The target is a bacterial DUF4276 family protein.

Target sequence: MSYKQLFIFVEGNNDERFFERVVKPKLEEKYNEVKLWKYAQVKDTKIDSFIKSIKAMKAEYIFVADINNTQCVTAKKQEIQSKFKEIDKNKIIVVVKEIESWYLAGLDSASCKQLKIRCVENTNSITKEQFRALIPKKFDSEIDFMLEILKLFSIEIAKQKNMSFRYFFEKYDCKV

Starting minibinder sequence: NMTADEVIAELRKSVKLSAENVALILSEAVKDDFEDLPHDVRVHSGGAVTKKQFKRLVRAFKAAQ

A model of the two together, with the target as the first chain:
């Protein structure tokens, strides 16, 4: 069996936290090594150089970005491709709308009751501002709330509540 | 024998996006060999479009240009 290494490019701390807890353990069933790499504070030319190096190593990568206000995933991929010469379109994963919507997607009704939040049935349009508005006052920080969400997180529920999460998980599960 | 506009209209029957976005999807698809159904096609069709059906439309779109 050949050694398989995967790099996952994530924008910031919230993305890194989510991927570390929810995604990395699942991908470590398929890859010998999975490394997260934060890019928010990194120059585009350095990101491009690292992608080039990853390809030269014959390693795999995934580049994760939020759709935000872009009209569709195809348009977001074009935007990202305009920044990075080395990036492969099929390695770009687009989160709809922002990573916070993936956090909420994993909560079933019982988990929402436990956290004392309104349970939404569909998170595809949830913004980070809407997420922050849900944080119960007993939590001193967004990070503390996110950590509690991750303790209760269900992958199968998230596939039902967020279609970009479902697309991502089916894409990587279907290859097994 | 299909025009580019006819291909766009055909895909829009299943993919619930604007004509502009569907045209973009098709334009990007003609540039690449693709292994997987594009995200926008799978998600915005509710899974109704197969890879084989999409490939047929992409070929028709390419021929119409």
């Amino acid at each position: 069996m050949s050694y398989k290494q995967l790099f996952i490019f994530v924008e910031g701390n919230n993305d890194e936290r989510f991927f570390e807890r929810v995604v990395k353990p699942k991908l470590e069933e398929k890859y010998n090594e999975v490394k997260l790499w934060k890019y928010a504070q990194v120059k585009d030319t350095k990101i491009d150089s690292f992608i080039k190096s990853i390809k030269a190593m014959k390693a795999e990568y995934i580049f994760v970005a939020d759709i935000n206000n872009t009209q569709c995933v195809t348009a977001k991929k074009q935007e990202i491709q305009s920044k990075f010469k080395e990036i492969d379109k099929n390695k770009i994963i687009v989160v709809v709308k922002e990573i916070e919507s993936w956090y909420l997607a994993g909560l079933d009704s019982a988990s929402c009751k436990q956290l004392k939040i309104r349970c939404v049935e569909n998170t595809n349009s949830i913004t980070k501002e809407q997420f922050r508005a849900l944080i119960p006052k007993k939590f001193d920080s967004e990070i503390d709330f996110m950590l509690e969400i991750l303790k209760l997180f269900s992958i199968e529920i998230a596939k039902q509540k967020n279609m970009s999460f479902r697309y991502f998980f089916e894409k990587y599960d279907c290859k097994v | 024998n299909m025009t580019a506009d006819e291909v766009i209209a055909e895909l829009r029957k299943s993919v619930k996006l604007s004509a502009e976005n569907v045209a973009l999807i098709l334009s990007e698809a003609v540039k690449d060999d693709f292994e997987d159904l594009p995200h926008d096609v799978r998600v915005h069709s509710g899974g109704a479009v197969t890879k084989k059906q999409f490939k047929r439309l992409v070929r028709a779109f390419k021929a119409a240009q």

All structures and binding outcomes here are computed predictions, not measurements.

Carrying P38F and R42M, the binder is predicted to form a far less stable complex than its parent, the starting design. Arg42, in the binder's third helix, lies against target Tyr167 and forms a salt bridge with target Glu170. Methionine keeps the tyrosine contact and reaches target Met163, but cannot pair with a charge. In the preceding loop, Pro38 only grazes Tyr167, and phenylalanine finds no lasting partner. The lost salt bridge may contribute, though binder Glu28 also loses its hydrogen bond to target Gln78.

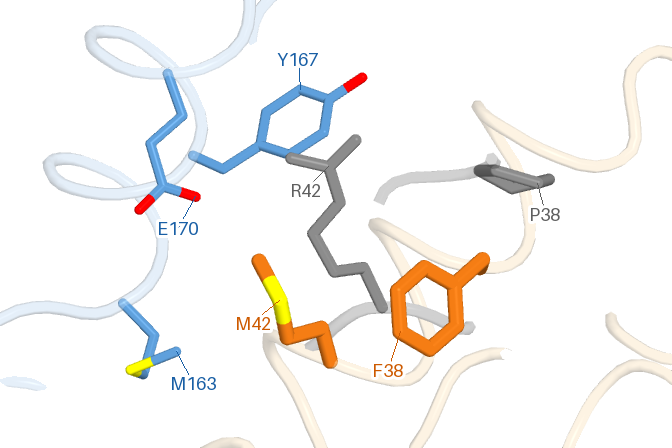
R42M and P38F, with old side chains in gray, new ones in orange, and target Met163, Tyr167 and Glu170 in blue. Here and below, any dashes link polar atoms that lie close in one sampled model; the discussion ignores those that don't recur across predictions.

The binder is changed by L24Q and E28I, and what follows is a large impairment of predicted binding. In the parent's second helix, Leu24 rests on target Thr74, Ala75 and Gln78, while Glu28 hydrogen-bonds to Gln78 and pairs with target Lys89. The mutant cannot be placed reliably on the target, so its contacts are unknown. Making the leucine site polar or removing the glutamate's charge could each be costly.

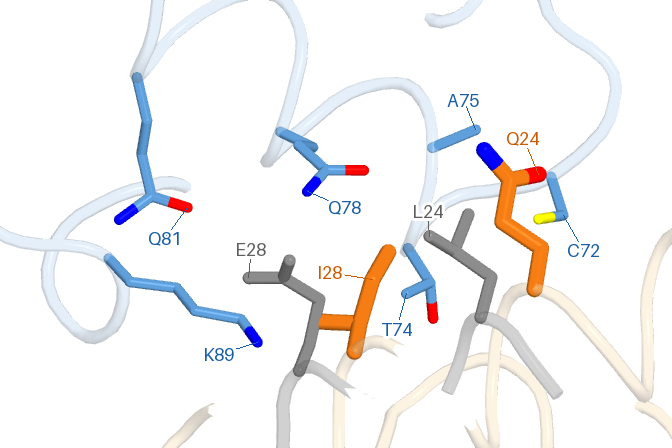
E28I and L24Q beside target Thr74, Ala75, Gln78 and Lys89.

The mutations P38D and D40Y are made, and the computed outcome is a steep decline in binding. Asp40, in the binder's third helix, sits against target Cys72 and Val73 and hydrogen-bonds to the backbone of Val73 and Thr74, as well as to the Thr74 side chain. A short carboxylate suits such a cluster of donors, and a bulky tyrosine probably cannot stand in for it. No dependable pose emerges, however, and the loss of the binder's proline may also matter.

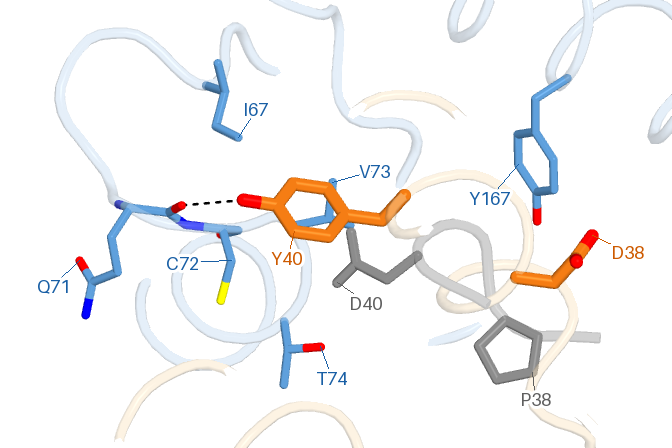
D40Y and P38D with target Cys72, Val73, Thr74 and Tyr167.

N21Q with L24W leaves the binder's modelled hold on the target far looser than the parent's. Binder Asn21 normally touches target Cys72, one helical turn from Leu24. Both replacements are larger, so they may crowd the second helix away from the target, but the mutant's position is too uncertain to confirm this.

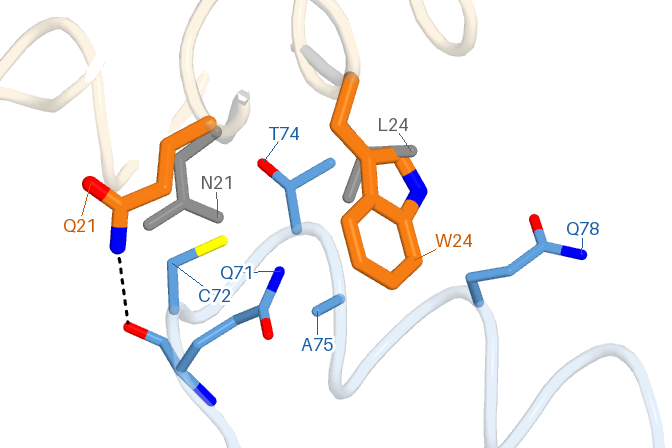
L24W and N21Q near target Cys72, Thr74, Ala75 and Gln78.

Predicted binding after L37S and K51R is much weaker. Leu37, in a binder loop, makes a backbone hydrogen bond with target Tyr167, whereas serine keeps no consistent contact. Position 51, in the fourth helix, engages the target with neither lysine nor arginine. Nearby, binder His39 loses its contact with target Val73. Serine has the same backbone atoms as leucine, so the leucine side chain may help indirectly, by shaping the loop.

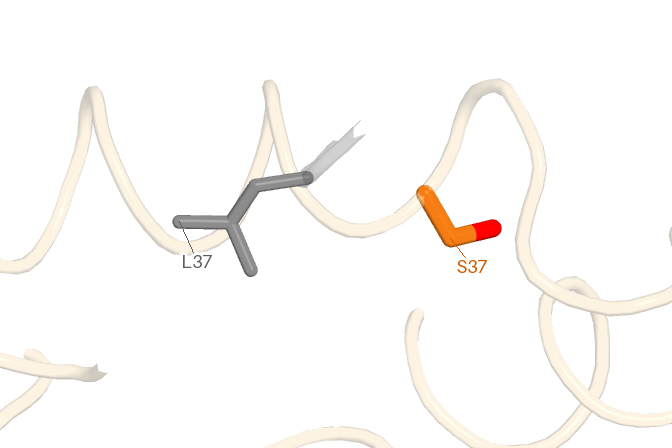
L37S, with the old binder laid onto the new pose and no target residue close enough to be drawn.

With D40S and V43M, the modelled complex appears far less stable than the parent. Serine is shorter than the binder's Asp40 and uncharged, so it is unlikely to reproduce the hydrogen bonds to target Val73 and Thr74. Binder Val43, a turn further along the third helix, leans on target Met163, where a longer methionine may fit poorly. The mutant has no trustworthy placement, and either mutation could be responsible.

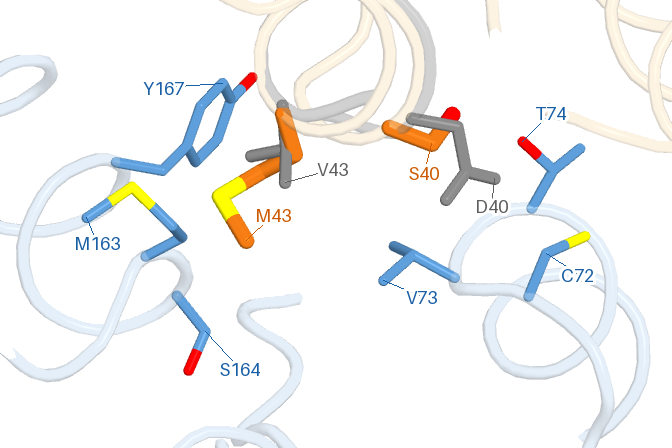
D40S and V43M laid onto the parent's pose, with target Val73, Thr74, Met163 and Tyr167.

The binder is altered by I25H and R42I, and a severe loss of predicted binding follows. In the parent, Ile25 contacts target Thr74, and Arg42 spans target Tyr167 and Glu170. Histidine brings a polar ring to an aliphatic site, while isoleucine offers the glutamate no polar partner. These are plausible costs only, since no clear binding arrangement is found.

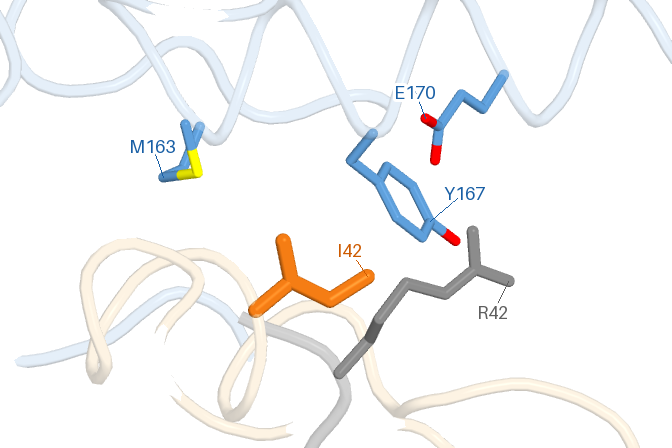
R42I alongside target Met163, Tyr167 and Glu170.

L24V and R42A are introduced, and the result is a sharp drop in computed binding. Both shorten binder side chains. Valine may fall short of the target surface around Ala75 that leucine covers, and alanine can offer little to target Tyr167 and no side-chain bond to Glu170. Again the mutant settles into no reliable pose.

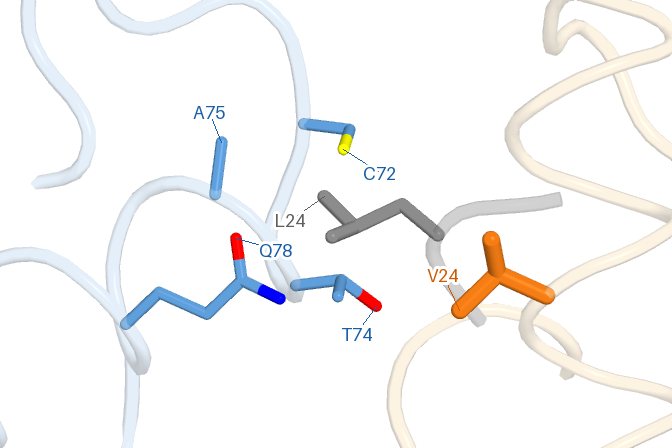
L24V facing target Cys72, Thr74, Ala75 and Gln78.

L37K and D40V leave the predicted grip on the target much looser. Valine is close to aspartate in size, but its side chain cannot accept the hydrogen bonds that binder Asp40 receives from target Val73 and Thr74. Lysine may separately disturb the binder loop that meets target Tyr167. The modelled complex is too uncertain to show either effect.

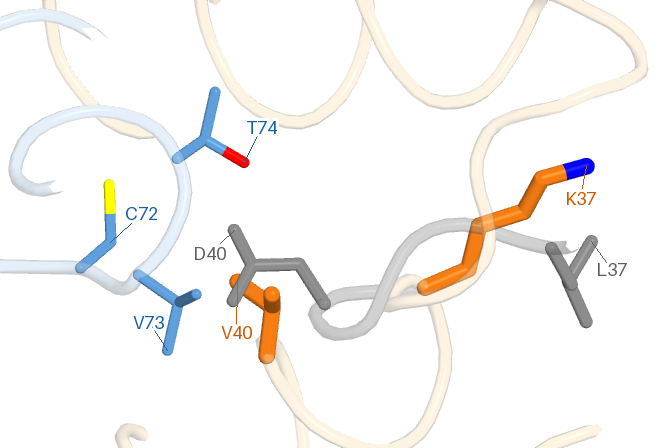
D40V and L37K with target Cys72, Val73 and Thr74.

Binding after R42Q and A48K is predicted to be stronger, and this mutant becomes the parent. Binder Gln42 still lies against target Tyr167 and replaces the salt bridge to Glu170 with a hydrogen bond. A positive charge is thus apparently unnecessary here: glutamine supplies both packing and a polar tip, which methionine, isoleucine and alanine cannot. Binder position 48, in a loop, has no persistent target contact before or after. The contacts do not clearly explain the gain, and neither mutation can take the credit alone.

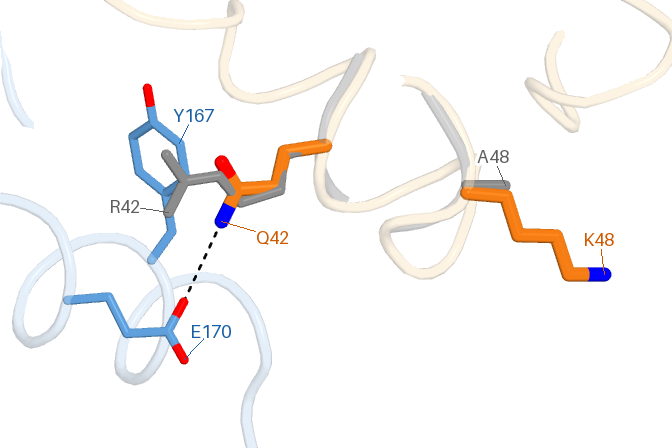
R42Q and A48K, shown with target Tyr167 and Glu170.

Carrying D40H and V43P, the complex is computed to be far less stable than the new parent. Binder His40 hydrogen-bonds to target Thr74 and touches Lys77, but lacks aspartate's bonds to the target backbone. Binder Pro43 contacts target Val96, Met163 and Ser164, although proline tends to distort a helix. The binder shifts, and its Leu37 and His39 lose their backbone hydrogen bonds with target Tyr167. The new contacts seem a poor exchange for those given up.

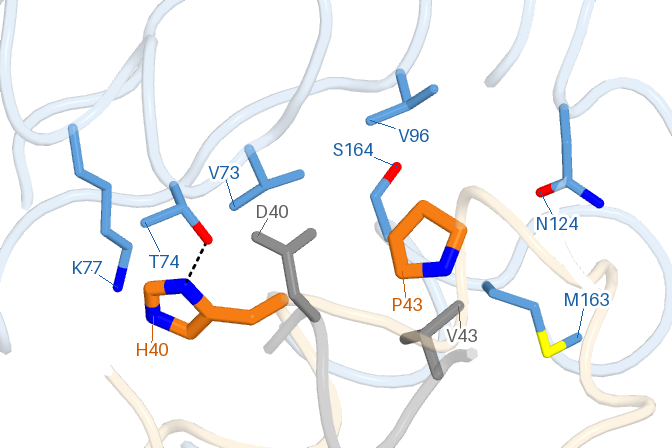
D40H and V43P among target Thr74, Lys77, Val96, Met163 and Ser164.

The parent is changed by L24V and Q42T, and predicted binding is greatly impaired. Threonine is polar but may be too short to reach target Glu170 as glutamine does, and valine again trims the side chain facing target Ala75. Both also branch close to the backbone, which helices generally disfavor. With no credible pose, these remain inferences.

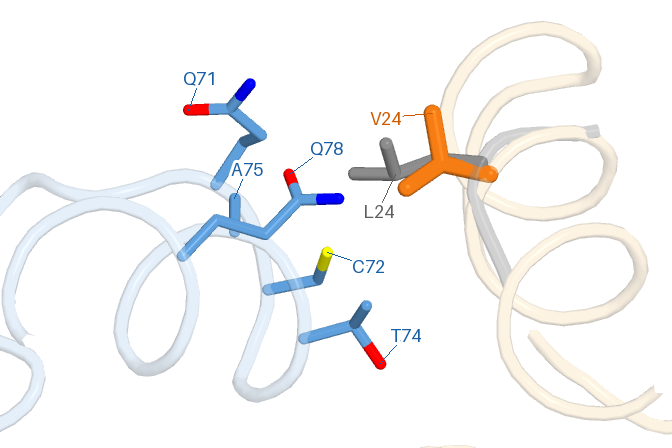
L24V next to target Gln71, Cys72, Thr74, Ala75 and Gln78.

L24M and L37N are made in the binder, and the outcome is a large decline in modelled binding. Met24 touches the same target residues as leucine, namely Thr74, Ala75 and Gln78, but Asn37 loses the backbone hydrogen bond with target Tyr167. The pose moves, and binder His39 gives up its own backbone bond with Tyr167 and its contact with target Ser164. The resemblance to the L37S mutant points toward the loop, without clearing the methionine.

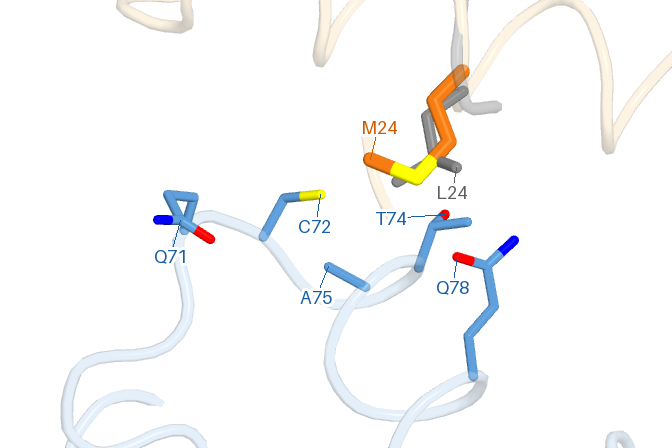
L24M against target Thr74, Ala75 and Gln78.

I25V and D36E leave the predicted hold on the target tighter, and both are carried forward. Binder Asp36 pairs with target Lys171 in the starting design, but in the parent it only brushes Lys171 and Tyr167. Glutamate, longer by one methylene group, restores the salt bridge from this loop. Binder Val25 keeps just a trace of isoleucine's contact with target Thr74. The extra reach of Glu36 is a plausible source of the gain, though it is not tested alone.

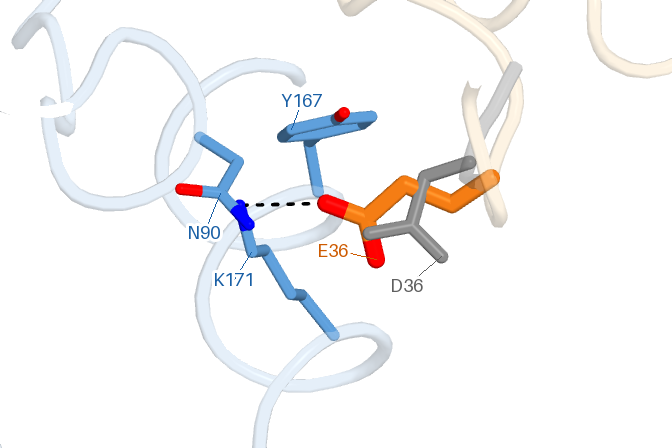
D36E with target Asn90, Tyr167 and Lys171.

Binding after V25L and E36H is expected to be far weaker. Histidine is mostly neutral and cannot replace the charge that binder Glu36 presents to target Lys171, while leucine adds bulk near target Thr74. The mutant cannot be positioned with confidence, so the share of each is unknown.

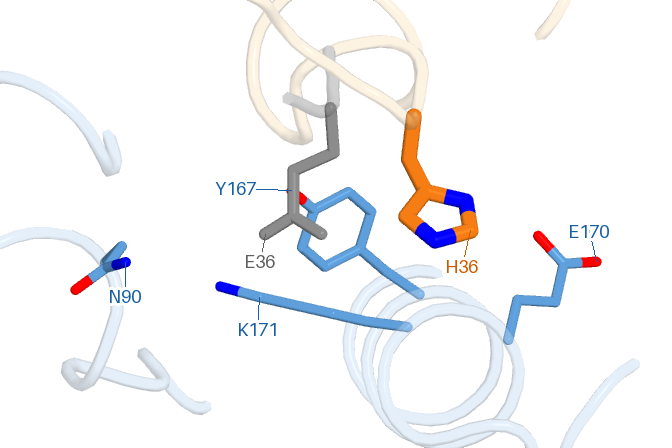
E36H near target Tyr167, Glu170 and Lys171.

The best design overall carries I25V, D36E, R42Q and A48K. It is predicted to bind far better than the starting design, with a confidently modelled interface.

Final sequence: NMTADEVIAELRKSVKLSAENVALVLSEAVKDDFEELPHDVQVHSGGKVTKKQFKRLVRAFKAAQ

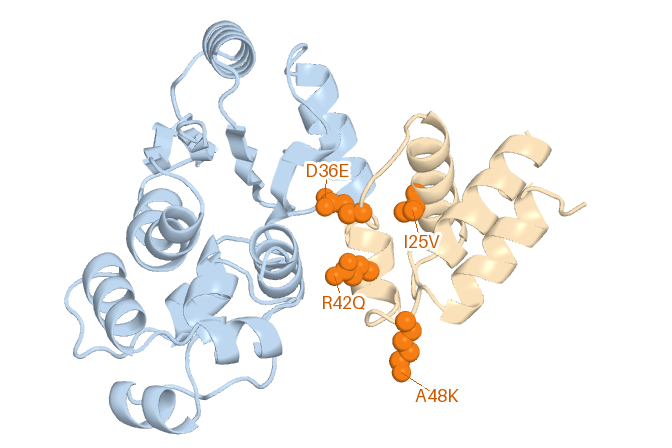
The whole final complex, with the target in pale blue, the binder in pale orange and side chains that differ from the start as orange spheres.

Against this target, the predictions favor a binder that engages both the stretch around target Cys72 to Gln78 and the helix bearing target Met163 to Lys171. On the binder's second helix, they favor a small polar Asn21 beside target Gln71 and Cys72, a medium-sized hydrophobic Leu24 on Thr74, Ala75 and Gln78, and a compact aliphatic residue at position 25. Acidic side chains should meet the target's lysines: binder Glu28 and Asp32 at Lys89, and Glu36 at Lys171.

On the third helix, the favored residue at position 40 is aspartate, bonded to target Val73 and Thr74. Binder Leu37, His39, Gln42 and Val43 gather around target Tyr167, with Val43 also covering Met163 and position 42 needing enough length and polarity to reach Glu170.

The predictions argue against replacing binder Leu24, Leu37 or Asp40, putting a short or purely nonpolar side chain at position 42, or removing the acids that face the lysines. Because every mutant changes two positions together, these preferences are inferred from paired changes, and they are firmest where several different substitutions agree.